Tuning a nanobody against a PqqD family chaperone

The starting design is a 114-residue nanobody that lays its CDR3 loop along an edge strand and neighbouring helices of its target, a lasso peptide biosynthesis PqqD family chaperone from Desulfobacteraceae.

Target sequence: MILDTKVTRSDEVLTSEVDGEVVMMSIDAGTYSGLDAIGSKIWELLEKPITVSEICDIMMSRYDVERDVCEKDVLSFLEDLASDNTIRIVDADR

Starting design: QVQLQESGGGLVQAGGSLRLSCAASGSIGPGDPAGWYRQAPGKQREFVAISTDDSTDYAGSVKGRFTISRDNAKNTVYLQMNSLEPEDTAVYYCNVERPGIIYWGQGTQVTVSA

Numbering is sequential along each chain, with no antibody scheme. The binder's G100, I102 and W104 form backbone hydrogen bonds with target D36, G34 and Y32, respectively, while R98, P99 and I101 meet the helix carrying target D73 to D80.

All structures and binding effects here are predictions, not measurements. Each step makes one or more swaps in the template, the best design so far, and is judged against it.

Q: CDR3's P99 rests against target D73. Is P99Y expected to keep, gain or lose binding?

A: It is likely to lose a great deal, and no reliable bound structure emerges. Tyrosine may be too bulky here, or the loop may miss proline's stiffness.

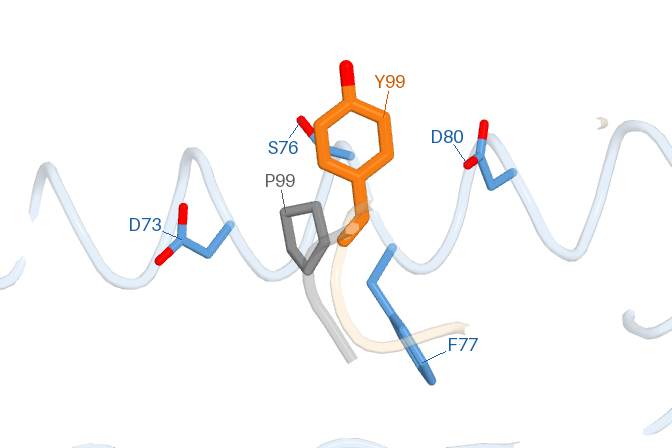
P99Y near target D73, S76, F77 and D80, with the old side chain gray, the new one orange and target residues blue. The close-ups each come from a single predicted structure, whose polar contacts are dashed; some don't hold up in repeat predictions, and the text doesn't count them.

Q: P99 meets target D73, G100 bonds to target D36, I101 touches target L35, F77 and D80, and Y103 lies on target S33. What affinity change is expected for P99Y/G100S/I101S/Y103H?

A: A large predicted decrease, with the binder's placement uncertain. P99Y is damaging alone, so the other swaps cannot be judged.

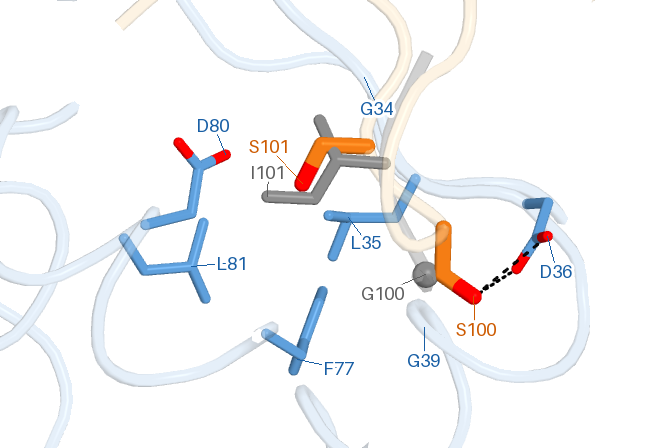
G100S and I101S near target L35, D36, F77 and D80.

Q: P99R/G100Y/I102L/Y103Q replaces the residues meeting target D73, D36, G34 and S33, respectively. Better binder, worse binder, or equivalent?

A: A much worse binder, by prediction. The complex cannot be modelled dependably, and no single swap can be blamed.

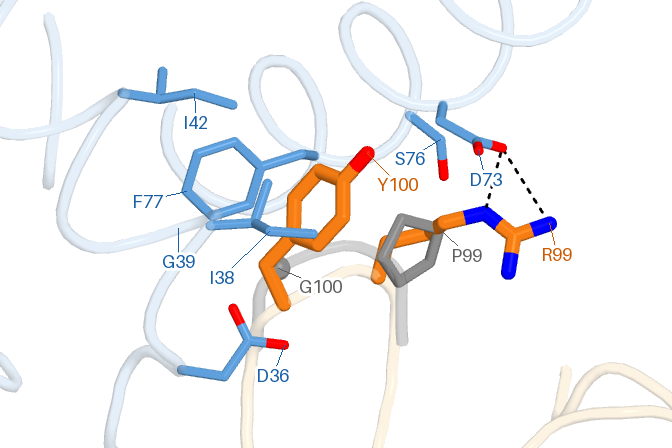
G100Y and P99R near target D36, I42, D73 and F77.

Q: CDR3's R98 forms a salt bridge with target D80 and a hydrogen bond with target S76. Which way does affinity move with R98Y?

A: Downward in the prediction, with no settled binding position. Uncharged tyrosine cannot form the salt bridge, a plausible cause.

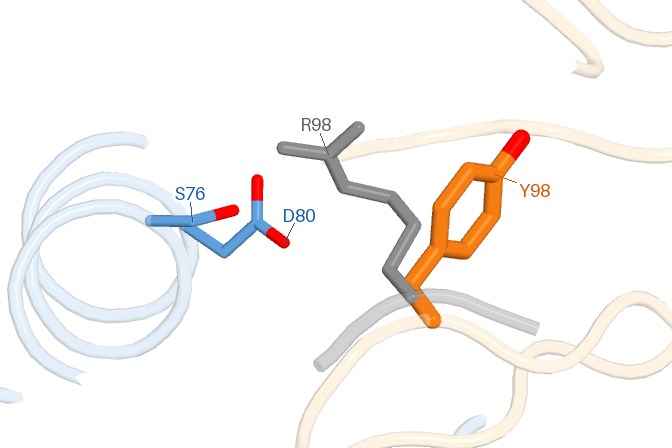
R98Y beside target S76 and D80.

Q: Should I expect P99E, at the contact with target D73, to boost binding?

A: No, expect a steep decline. The modelled arrangement is unreliable, but a negative charge probably sits badly by an acidic helix, and proline's restraint is gone too.

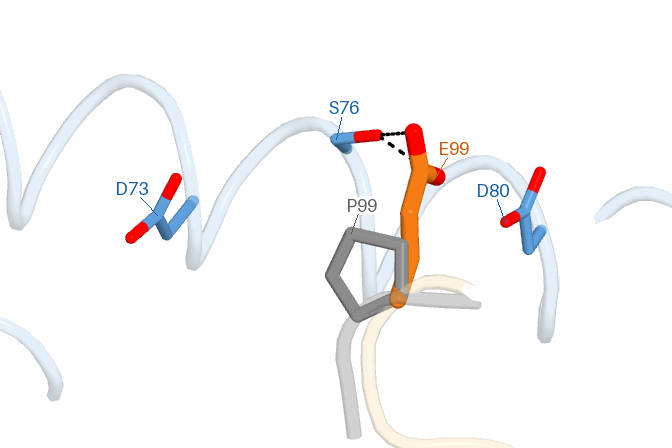
P99E beside target D73, S76 and D80.

Q: R98 links to target S76 and D80. Is R98K likely to keep, gain or lose binding?

A: Likely to lose it. Lysine only grazes target D80, and binder Q106 stops resting on target G30. Charge alone seems insufficient without arginine's reach and broad hydrogen-bonding tip.

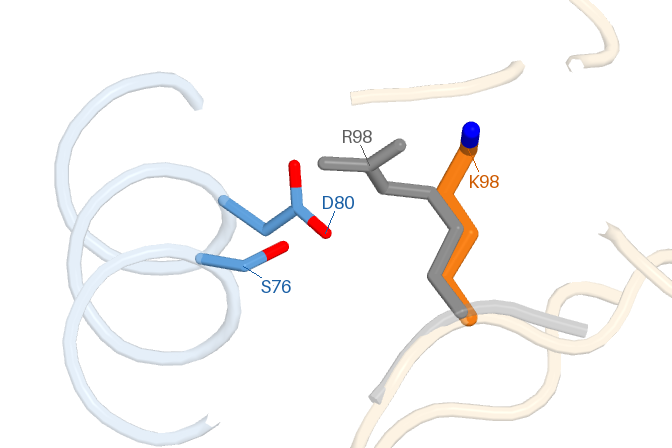
R98K beside target S76 and D80.

Q: CDR3's G100 pairs its backbone with that of target D36. What affinity change is expected for G100D?

A: A large predicted decrease, without a trustworthy complex. Aspartate would bring charge among the nonpolar target I38, I42 and F77, which is probably costly.

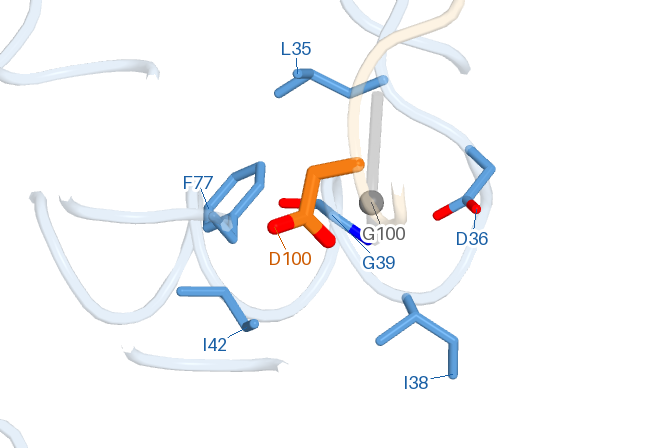
G100D laid onto the earlier design's pose, near target D36, I38, I42 and F77.

Q: Evaluate G100P, at the same backbone link to target D36: better, worse or equivalent?

A: Predicted to be far worse, with its docking unresolved. Proline lacks a backbone NH and restricts the chain, either of which could upset the pairing.

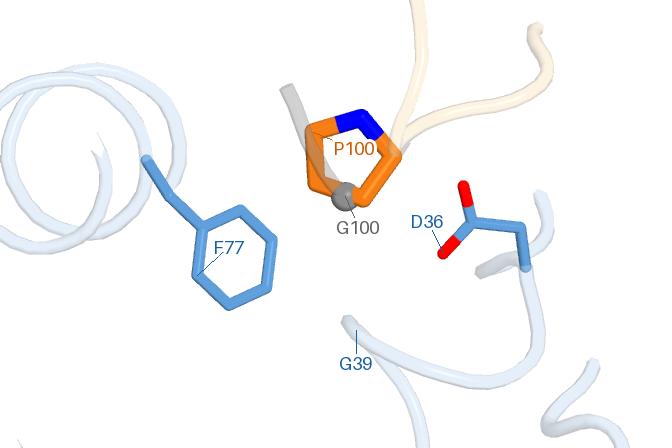
G100P near target D36, G39 and F77.

Q: G100 engages only the backbone of target D36. Which way does affinity move with G100F?

A: Upward, by prediction, so this becomes the template. The backbone bond survives, and the ring nestles among target I38, G39, I42, D73, V74 and F77, apparently filling a largely hydrophobic pocket that glycine leaves empty. Binder I101 also trades its contact with target D80 for one with target S33.

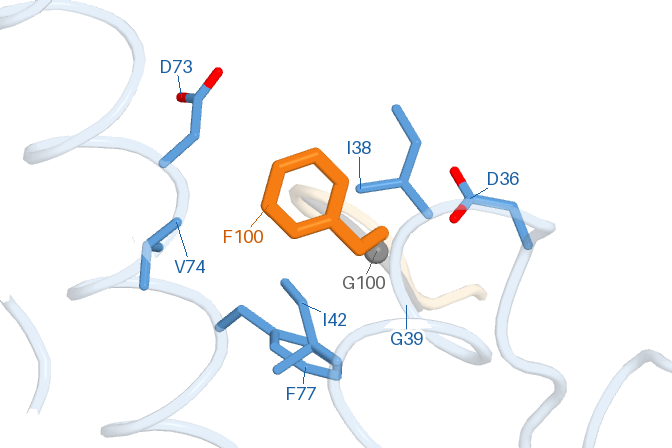
G100F among target D36, I38, G39, I42, D73, V74 and F77.

Q: F100 occupies that pocket, while the binder's P30 (CDR1), D57 (CDR2) and E97 (CDR3) have no lasting target contact. Should I expect P30A/D57N/E97Q/F100G to boost binding?

A: No, expect a decline. Glycine keeps the bond to target D36 but vacates the pocket, and the other new residues stay out of contact. Since the previous step isolates position 100, the missing ring is the likely cause.

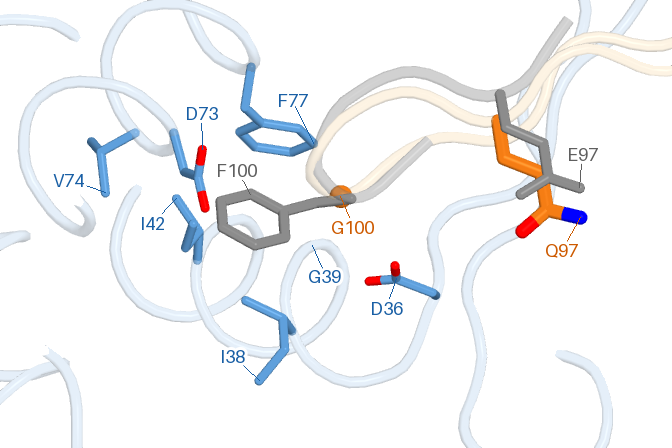
F100G and E97Q, with target D36, I38, I42 and F77.

Q: CDR3's Y103 lies against target S33. Is Y103I expected to keep, gain or lose binding?

A: Likely to lose it. Isoleucine just brushes target Y32 and S33, though binder R98 leans more on target D80. A flat ring probably covers this strand better than a short, branched chain.

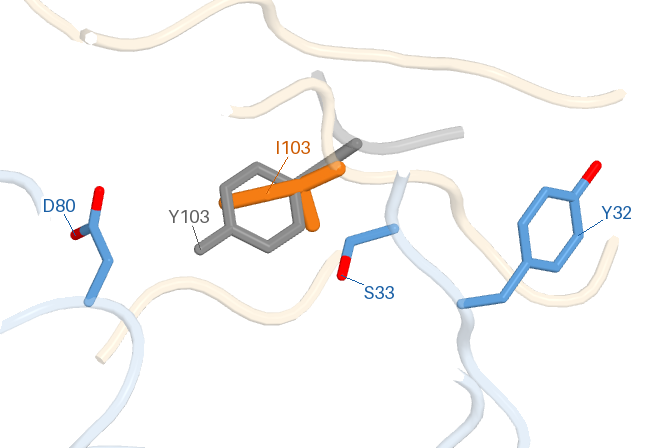
Y103I near target Y32, S33 and D80.

Q: F100 fills the pocket, I101 touches target S33, L35 and F77, I102 pairs with target G34, and Y103 covers target S33. What is expected of F100A/I101G/I102S/Y103M?

A: A large decrease in predicted affinity, and no dependable bound structure. Stripping so much hydrophobic surface is a likely reason, though individual shares are unknown.

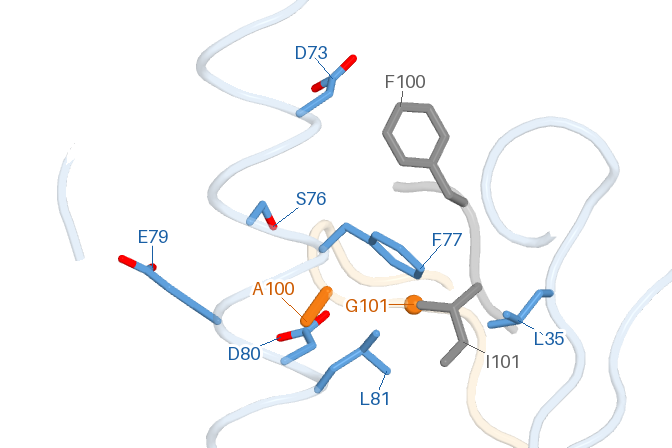
F100A and I101G laid onto the earlier design's pose, near target L35, D73, F77 and D80.

Q: R98 still holds target S76 and D80. Is R98F a better, worse or equivalent binder?

A: Worse, by prediction. Phenylalanine finds no lasting contact, and a new hydrogen bond from binder Y103 to target D80 does not compensate. This polar patch seems to prefer arginine.

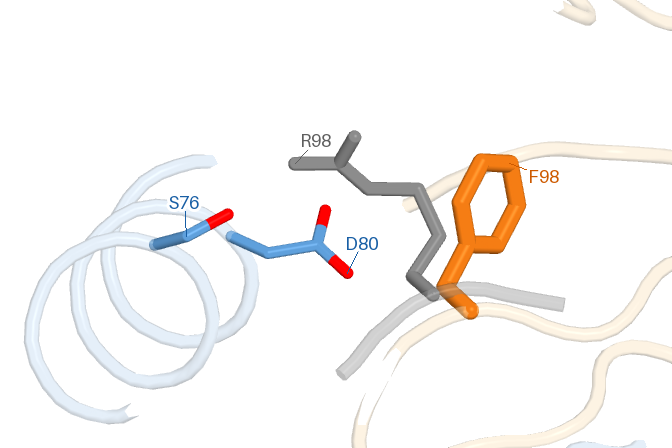
R98F near target S76 and D80.

Q: F100 sits among target I38, I42, V74 and F77. Which way does affinity move with F100L?

A: Sharply downward in the prediction, with placement in doubt. Hydrophobicity alone is evidently not enough. Leucine's branched shape may fit poorly, but the contacts do not explain why it fares worse than glycine.

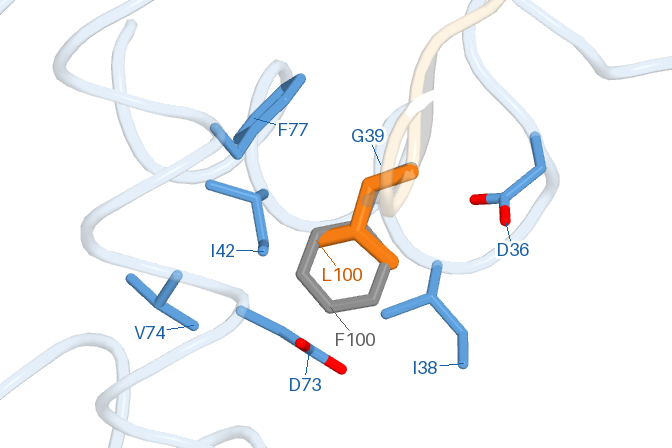
F100L among target I38, I42, V74 and F77.

Q: Should I expect F100S, in the same pocket beside target D36, to boost binding?

A: No, expect a decline. Serine keeps the backbone bond, adds a hydrogen bond to target D36 and touches target F77, but leaves most of the pocket empty, the probable cost. Binder Y103 gains target D84, while binder Q3, R45 and R98 let go of target A29, Y32 and S76, respectively.

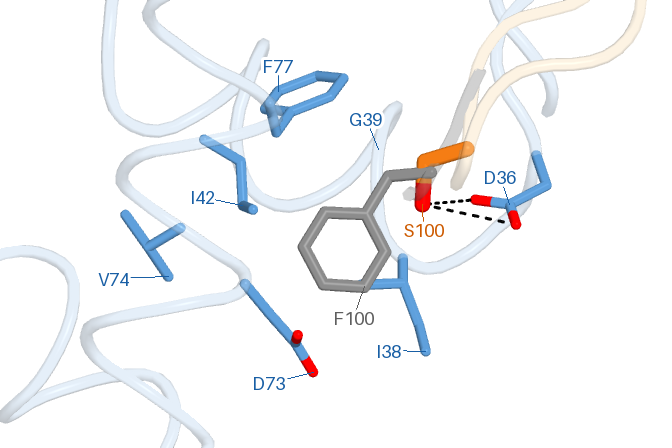
F100S among target D36, I38, I42 and F77.

Q: CDR3's I102 pairs its backbone with target G34. Is I102T expected to keep, gain or lose binding?

A: Likely to gain it, and the swap joins F100 in the template. The contacts are unchanged and offer no explanation. Threonine may keep isoleucine's strand-friendly branching while exposing less nonpolar surface.

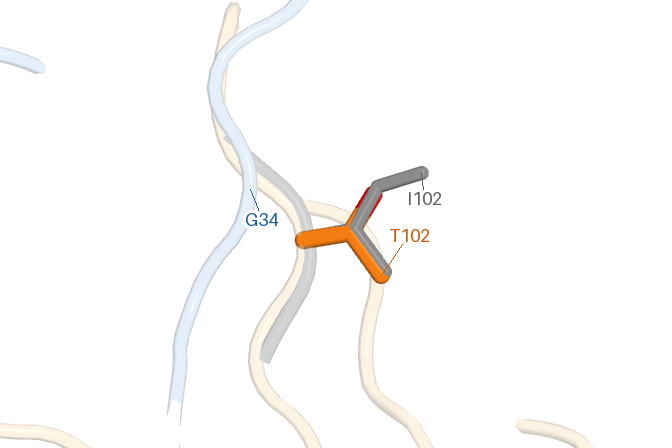
I102T beside target G34.

Q: E97, at the start of CDR3, has no lasting target contact. What affinity change is expected for E97R?

A: None to speak of in the prediction, so the template keeps E97. Arginine also stays clear of the target, probably too distant for the charge reversal to matter.

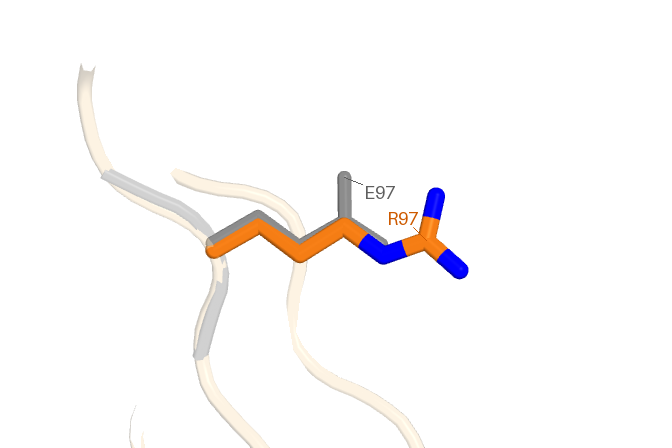
E97R, with no target residue close enough to be drawn.

Q: The binder's I28, G29 and D32 in CDR1 make no lasting contact, and P99 rests on target D73. Evaluate I28V/G29I/D32N/P99I: better, worse or equivalent?

A: A better binder, by prediction, and all the swaps are kept. I99 still meets target D73, and the new CDR1 residues remain out of contact. Binder Q1 moves from target D84 to target A29, while binder V2 and Q3 gain hydrogen bonds with target T31 and A29, respectively. Binder R45 and R98 lose theirs with target Y32 and S76. A resettled N-terminus may help, but no single swap can be credited.

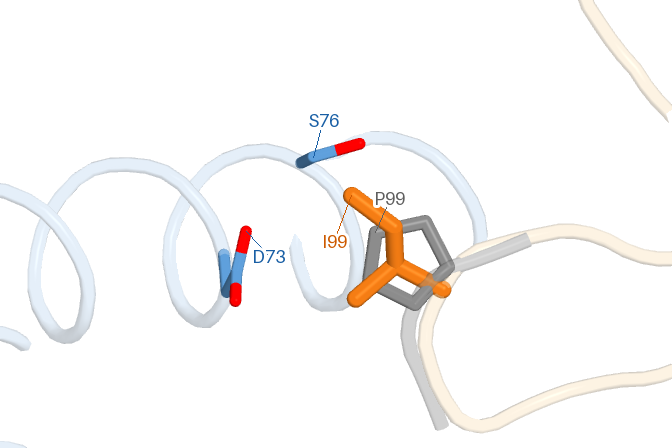
P99I beside target D73 and S76.

The best design overall carries I28V/G29I/D32N/P99I/G100F/I102T. It is predicted to bind far better than the start, with a confidently modelled interface.

Final design: QVQLQESGGGLVQAGGSLRLSCAASGSVIPGNPAGWYRQAPGKQREFVAISTDDSTDYAGSVKGRFTISRDNAKNTVYLQMNSLEPEDTAVYYCNVERIFITYWGQGTQVTVSA

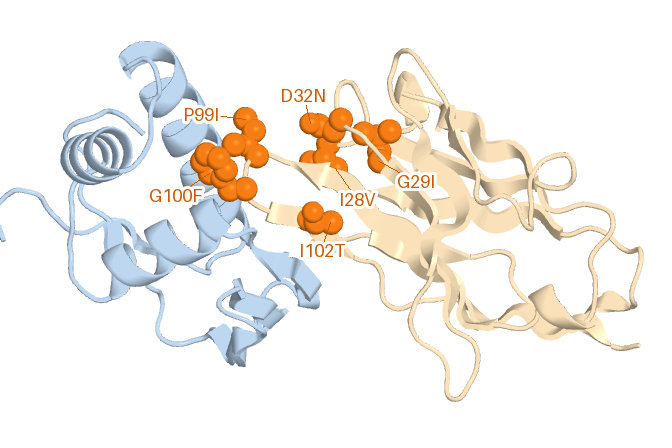
The whole final complex, target pale blue and binder pale orange, with side chains that differ from the start as orange spheres.

Q: What does this target want from a binder?

A: The predictions favor a CDR3 whose backbone pairs with target D36, G34 and Y32 through binder positions 100, 102 and 104. Position 100 does best with phenylalanine, in the pocket by target I38, I42 and F77. Arginine suits position 98 opposite target D80, threonine beats isoleucine at 102, and tyrosine suits 103, by target S33 and D84. Nonpolar I101 stays against target L35 and F77, though it is never tested alone. Position 99 accepts proline or, alongside the CDR1 swaps, isoleucine.

The predictions argue against tyrosine or glutamate at 99, lysine or aromatics at 98, and isoleucine at 103. At 100, aspartate, proline and leucine are strongly disfavored, while glycine and serine leave the pocket underused.